Designing a minibinder against a bacterial 5'-nucleotidase

A phenylalanine stands out from a helix of the target, a 5'-nucleotidase from Pseudomonadota, amid a hydrophobic patch bordered by charged side chains. A 66-residue minibinder is modelled against this patch. Every structure here is a prediction, and every statement about binding is drawn from those predictions, with nothing measured.

Target sequence: MKVAFDGDAVIFSEESQEIYDSQGLDAFDKNEKNLANKPLSGGPFKPFLSELHRIQNLFPQSDCPIRIALVTARSAPSHERVIRTLREWKIRIDESLFLGGLQKVEFLKVYQADIFFDDQEENCDSASEEVPTGQVVNLKA

Starting binder: SPSVNFARIMRAMARLLGFEDPDEVIEAYLREVGEGEDEERSPEEEQRFLRVFLRFLARLLEERRQ

Computed backbone of the complex, before any changes:
């Protein structure tokens, strides 16, 4: 079972996405570079990701029924904070793709993802033609 | 057009984790949590429901390996 996740607003909080949406890419990159050593806050699907990781640890690596992929629009320099956050959480992702401006659906097809989670309707609409896709909602605390 | 039905994801999870009858597994889960298949859920409730279902499947997988 190959499960793919978006990063921001899915396994990570909306905080960095909000900077991108309000101030653009340059402000986002500066913020993420400045905070590279501060782990991202968990998003609505962090508990689900943690459960998948727990299940992976029940099986030998050669007999594991689950693979996990991170598929994010982040690229350098913002990718570093993601790597450090996953290290801090002690969660091992099998594949991490930092796509920048590339379309997620093209990776999902090549990877043969079985399940995909993303918060953005446009990404979910395009991906759902190829793979079962769940749209993630962020809730007010 | 959105893939908005977590029931499809639940069936996919059960099938891909090697359960022979995904609908039977989902029915057993619904019985355990005291909920109906056609019950309306908010997006938040569906996200939590999916996580709890994954935990249910994990329990069954652990039992199979013992």
């Amino acid at each position: 079972m190959k499960v793919a996740f978006d990063g921001d607003a899915v396994i990570f909080s909306e905080e960095s996405q909000e900077i991108y949406d309000s101030q653009g890419l340059d402000a986002f990159d500066k913020n993420e570079k400045n905070l590279a050593n501060k782990p991202l806050s968990g998003g609505p699907f962090k508990p689900f990701l943690s459960e998948l990781h727990r299940i992976q640890n029940l099986f030998p690596q050669s007999d594991c029924p689950i693979r996990i992929a991170l598929v994010t629009a982040r690229s350098a320099p913002s990718h570093e904070r993601v790597i450090r956050t996953l290290r801090e959480w002690k969660i091992r992702i099998d594949e991490s793709l930092f796509l920048g401006g590339l379309q997620k659906v093209e990776f999902l097809k090549v990877y043969q993802a079985d399940i995909f989670f993303d918060d953005q309707e446009e990404n979910c609409d395009s991906a759902s033609e190829e793979v079962p896709t769940g749209q993630v909602v962020n809730l007010k605390a | 057009s959105p893939s908005v039905n977590f029931a499809r994801i639940m069936r996919a999870m059960a099938r891909l984790l090697g359960f022979e009858d995904p609908d039977e597994v989902i029915e057993a889960y619904l019985r355990e949590v005291g909920e109906g298949e056609d019950e309306e859920r908010s997006p938040e409730e569906e996200q939590r429901f999916l996580r709890v279902f994954l935990r249910f499947l994990a329990r069954l997988l652990e039992e199979r390996r013992q």

That phenylalanine is the target's Phe48. The binder meets the site with helices 1 and 3. Each variant mutates the binder alone, and is built on and compared with the best design so far.

1. Problem: What happens when Leu16 to Val in helix 1 is paired with Glu62 to Ala in helix 3? Solution: The variant is a poorer predicted binder. Val16 still meets the target's Met1 and Asp114, but Ala62 gives up a salt bridge to target Arg54 and contact with target Leu58. Binder Leu17 also leaves target Ile66, while binder Ala12 gains target Pro132. The mutations' effects cannot be separated, and neither is kept.

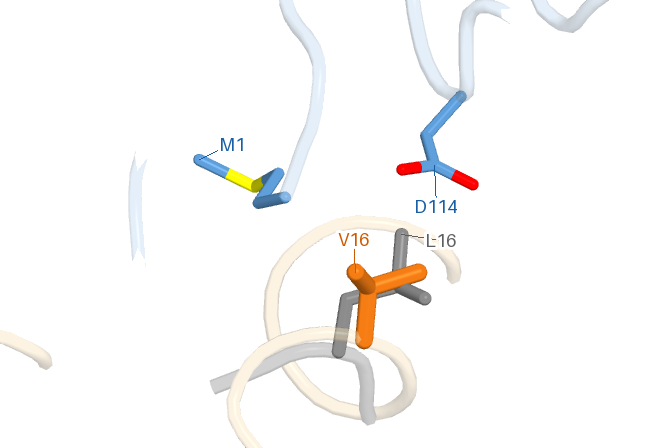
Leu16 to Val beside target Met1 and Asp114, with the old side chain gray, the new one orange and target residues blue. In every panel, a dashed line is a polar contact in that particular model; a bond that most other predictions lack is treated as absent in the text.

2. Problem: How does Leu54 to Ala, in helix 3, affect the design? Solution: It brings a large predicted loss. The leucine nestles among the target's Phe48, Glu51, Leu52 and Ile55, whereas the alanine meets only target Met1, in a different pose. A methyl group is probably too small to fill this hollow and hold the binder in place. Leucine stays.

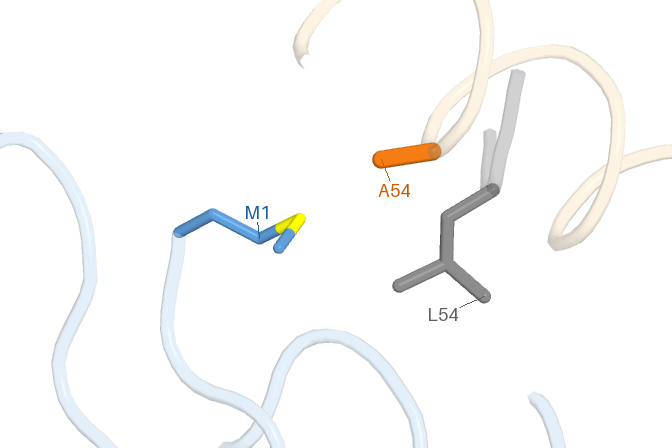
Leu54 to Ala near target Met1, with the old binder laid onto the new pose.

3. Problem: What about the next position along, with Arg55 to Thr? Solution: The prediction is essentially unchanged. Arginine lies against the target's Glu51, and threonine hydrogen-bonds to it instead. A positive charge seems unnecessary here, though the swap offers no advantage and is not adopted.

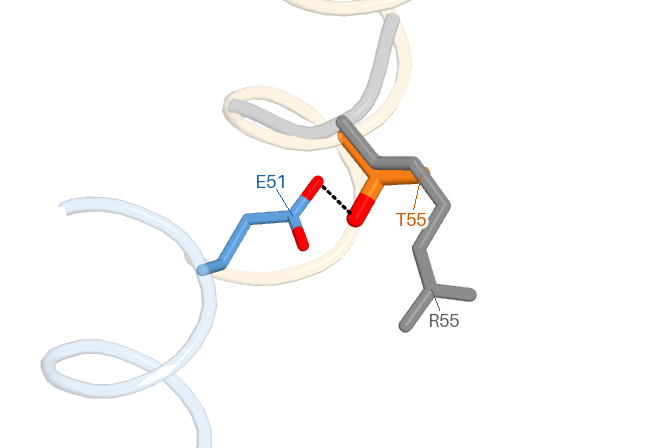
Arg55 to Thr beside target Glu51.

4. Problem: Does Ser3 to Asn, at the start of helix 1, make a difference? Solution: The calculation is indifferent to it. Neither small polar side chain makes lasting contact with the target, which likely explains why. Serine remains.

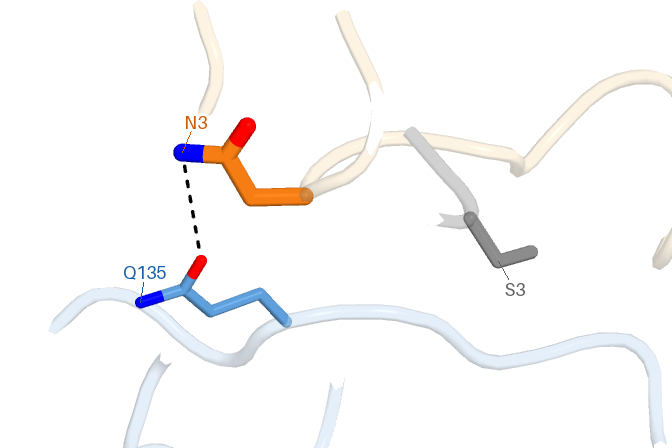
Ser3 to Asn near target Gln135, with the old binder laid onto the new pose.

5. Problem: What follows from Leu17 to Ser in helix 1 together with Pro43 to Phe in helix 3? Solution: The pair is strongly disfavored by the calculation. Leu17 normally covers the target's Met1, Pro65 and Ile66, and Pro43 rests on target Val137. The variant cannot be placed reliably, so its contacts are unknown. Losing a hydrophobic side chain or crowding the start of helix 3 could each be responsible. Both mutations are dropped.

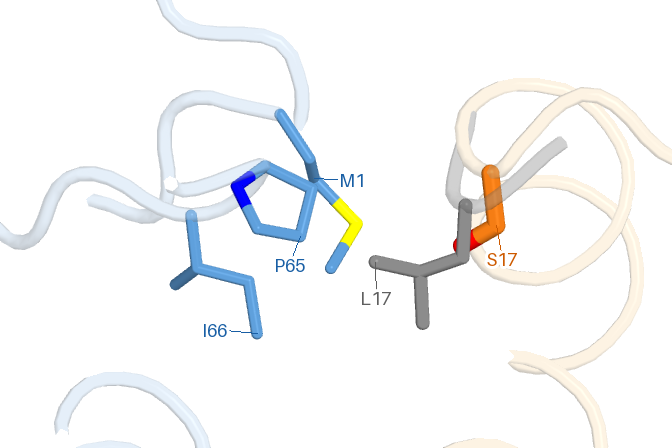
Leu17 to Ser, with target Met1, Pro65 and Ile66.

6. Problem: What does a hydroxyl do in helix 1, through Phe6 to Tyr? Solution: The predicted effect is neutral. The ring still lies over the target's Gly134, and tyrosine adds a hydrogen bond to the backbone of target Gln135. Binder Gln47 also gains contact with target Val137. The new bond may merely replace one with water, and phenylalanine is retained.

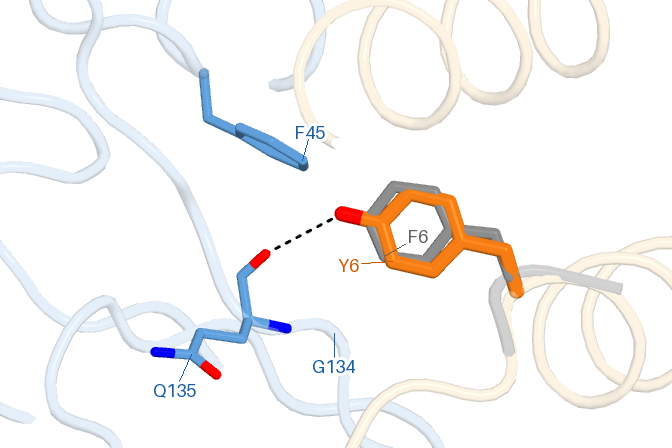
Phe6 to Tyr near target Phe45, Gly134 and Gln135.

7. Problem: How does the design respond to Arg51 to Leu in helix 3? Solution: The variant is a better predicted binder. Both side chains rest against the target's Pro47 and Phe48, so the partners are unchanged. Those partners are nonpolar, and leucine probably suits them because it covers them without bringing along a charge that needs water. This becomes the best design so far.

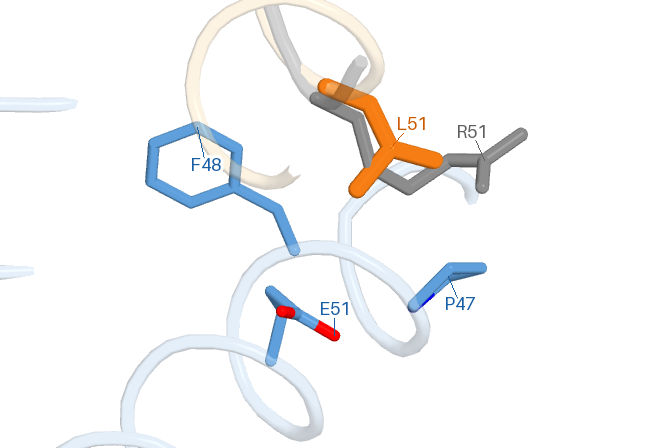
Arg51 to Leu beside target Pro47, Phe48 and Glu51.

8. Problem: With Leu51 in place, what comes of Leu17 to Trp and Arg55 to Met? Solution: The result is a predicted loss. Trp17 keeps the target's Met1 and Ile66 but trades Pro65 for Ile55, while binder Met55 lies against target Glu51 as arginine does. Binder Asn5 loses a backbone hydrogen bond to target Thr133. The bulky ring may shift helix 1, although methionine could also contribute. Neither mutation is carried forward.

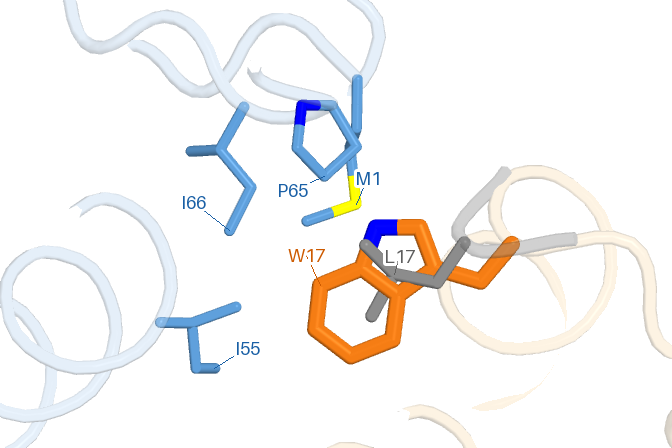
Leu17 to Trp among target Met1, Ile55, Pro65 and Ile66.

9. Problem: How do Leu54 to Asn and Ala58 to Leu, a turn apart in helix 3, fare together? Solution: The predicted effect is sharply negative. No dependable pose emerges. Asparagine would put a polar amide in the largely hydrophobic hollow by target Phe48, and leucine would add bulk where alanine sits close against target Ile55. The former echoes variant 2, but either could do harm, and both are discarded.

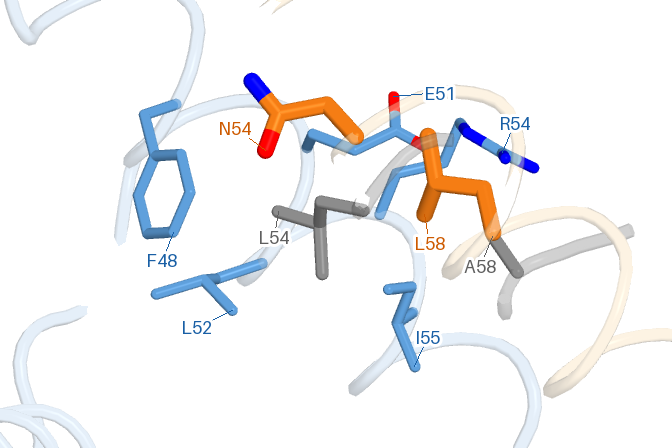
Leu54 to Asn and Ala58 to Leu, with the variant laid onto the earlier design's pose beside target Phe48, Glu51, Leu52, Arg54 and Ile55.

10. Problem: What is the effect of Leu16 to Tyr combined with Leu54 to Met? Solution: The calculation disfavors the combination. Tyr16 keeps the target's Met1 and Asp114 and hydrogen-bonds to the latter, and Met54 retains all of leucine's partners. Binder Leu17 and Leu61 gain target Ile55, while binder Arg65 loses target Phe59. These contacts do not readily explain the outcome. Both leucines stay.

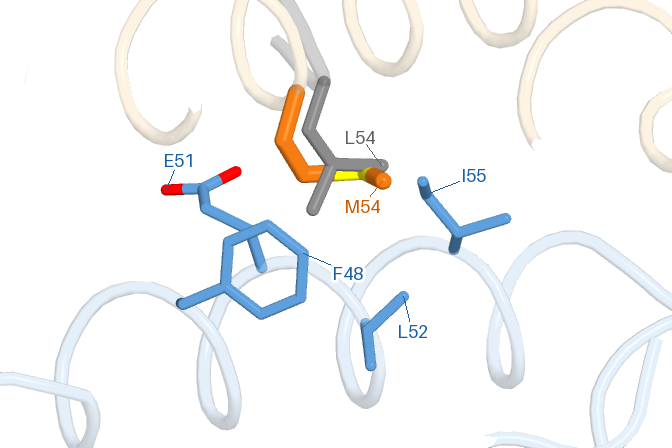
Leu54 to Met among target Phe48, Glu51, Leu52 and Ile55.

11. Problem: Does Phe49 to Leu, in helix 3, change anything? Solution: Predicted binding stays about level. Neither side chain engages the target consistently, and the loss of contact between binder Gln47 and target Val136 appears to matter little. The mutation is not kept.

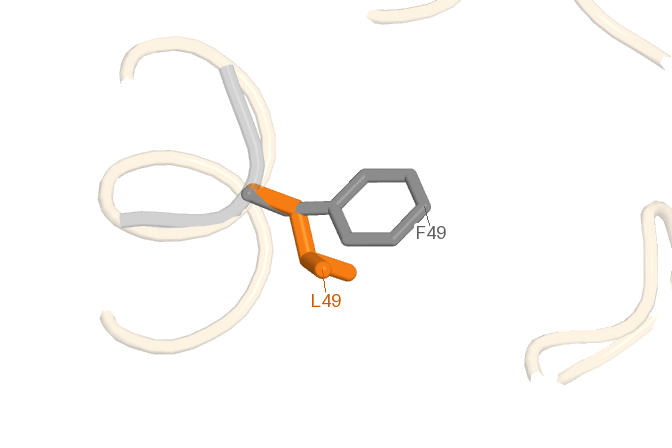
Phe49 to Leu, with no target residue close enough to be drawn.

12. Problem: What results from Pro2 to Lys in helix 1 alongside Arg55 to Gly? Solution: This is a poorer predicted binder. Proline has no lasting target contact, and lysine only brushes the target's Glu121, Asp125 and Gln135. Glycine loses arginine's firm contact with target Glu51, merely grazing it and target Arg54. Glycine may also loosen helix 3, but its share of the loss is unknown. Both mutations are set aside.

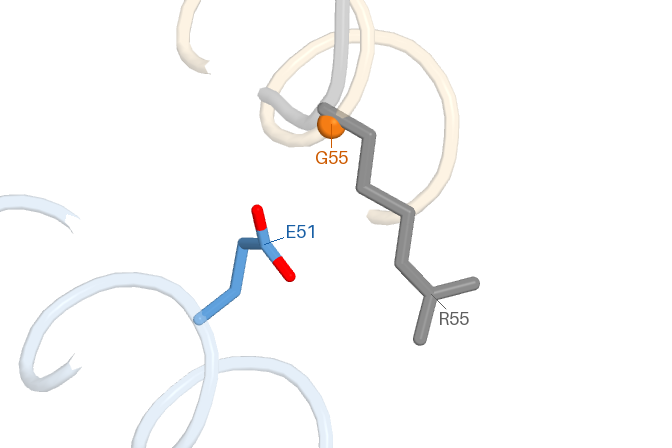
Arg55 to Gly beside target Glu51.

13. Problem: What do Ala12 to Thr and Leu16 to Lys do on neighboring turns of helix 1? Solution: They bring a predicted gain. Thr12 keeps alanine's contact with the target's Ile115 and extends to Asp114. Lys16 still lies along target Met1 and Asp114, and now forms a salt bridge with the aspartate. Lysine's hydrocarbon stem and charged tip plausibly suit this mixed edge, though neither mutation is tested alone. Both join Leu51 in the best design so far.

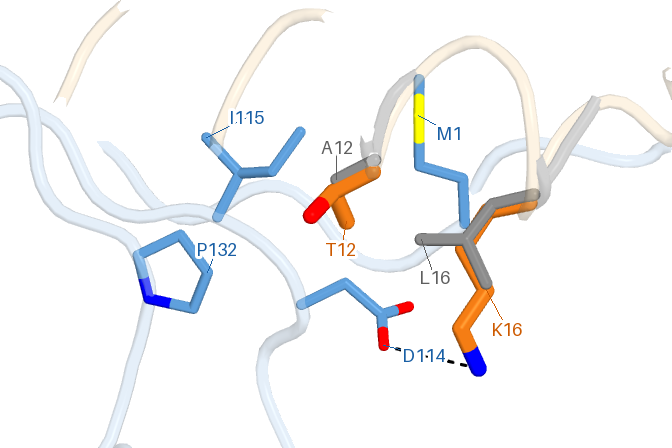
Leu16 to Lys and Ala12 to Thr near target Met1, Asp114, Ile115 and Pro132.

14. Problem: How does helix 3 take Arg55 to Asn with Leu61 to Val? Solution: There is no clear predicted gain or loss. Asn55 only skims the target's Glu51, while Val61 exchanges leucine's faint contact with target Ile55 for contact with target Phe59. Binder Phe6 gains contact with target Gly134, and binder Met13 loses target Ile115. These shifts may offset one another, and neither mutation is adopted.

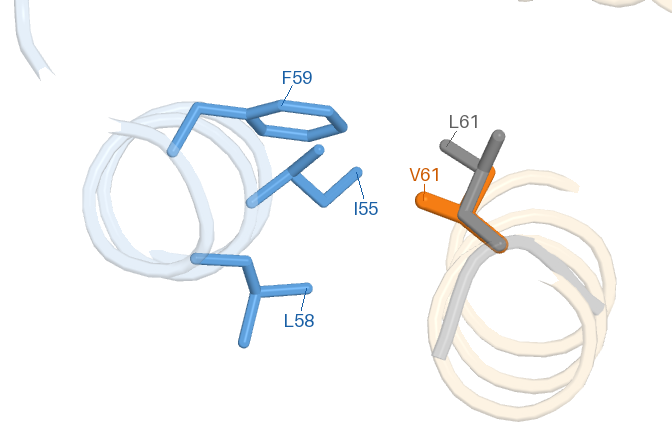
Leu61 to Val near target Ile55, Leu58 and Phe59.

15. Problem: What does a longer amide do in helix 1, with Asn5 to Gln? Solution: The calculation shows no real preference. Asparagine hardly reaches the target's Thr133 in the best design so far, whereas glutamine hydrogen-bonds to its backbone. As in variant 6, an extra bond at the rim seems to be worth little. Asparagine stays.

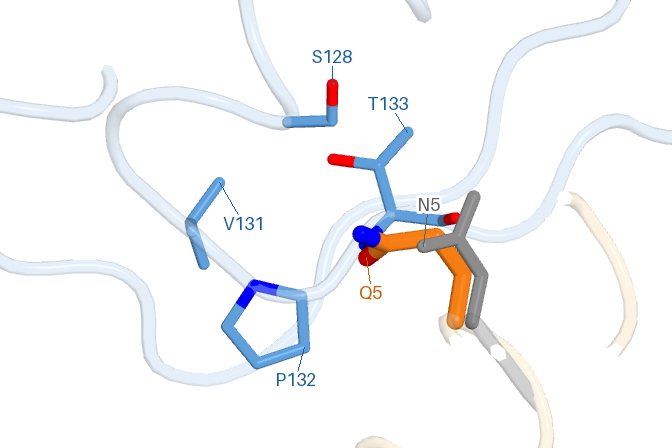
Asn5 to Gln near target Ser128, Val131, Pro132 and Thr133.

16. Problem: What happens with a shorter acid in helix 3, through Glu62 to Asp? Solution: The predicted effect is negligible. Aspartate loses the salt bridge to target Arg54 and scarcely meets target Leu58, which binder Arg65 now contacts. The bridge therefore looks dispensable, a caution against blaming its loss alone for variant 1. Glutamate is retained.

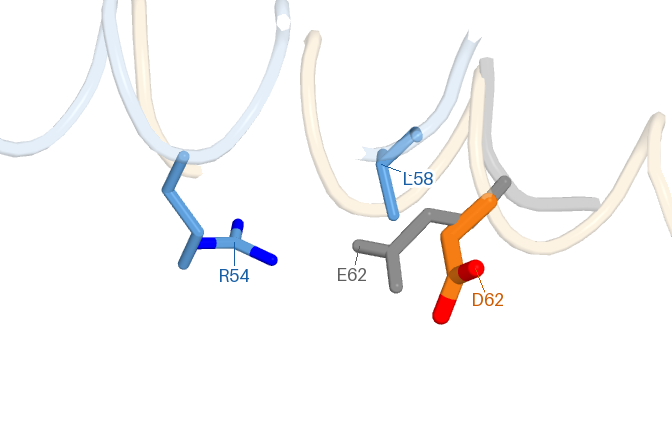
Glu62 to Asp beside target Arg54 and Leu58.

The best design overall is variant 13, carrying Ala12 to Thr, Leu16 to Lys and Arg51 to Leu. It is a far better predicted binder than the starting design, and its interface is modelled with confidence.

Final binder: SPSVNFARIMRTMARKLGFEDPDEVIEAYLREVGEGEDEERSPEEEQRFLLVFLRFLARLLEERRQ

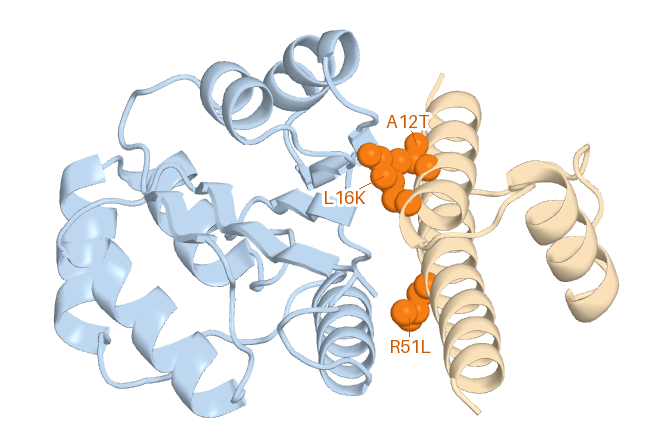
The whole final complex, with the target pale blue, the binder pale orange and the side chains that differ from the start as orange spheres.

The predictions favor a hydrophobic center around the target's Phe48, with leucine at binder positions 51 and 54. Binder Ile9, Met13 and Leu50, never mutated here, extend that cover over target Ile115 and Phe117. Binder Leu17 beside target Met1 and Ala58 against target Ile55 are worth preserving, although they are only changed in pairs with other mutations. At the edge, the predictions favor binder Thr12 and Lys16 together, facing target Asp114, while binder Gln47 hydrogen-bonds to the backbone of target Val137.

The predictions argue most clearly against shrinking binder Leu54. Paired mutations also suggest avoiding a polar residue there, a tiny or very bulky one at 17, added bulk at 43 or 58, and glycine at 55. Binder position 55 otherwise tolerates small polar side chains, and extra hydrogen bonds at the rim bring no predicted gain on their own.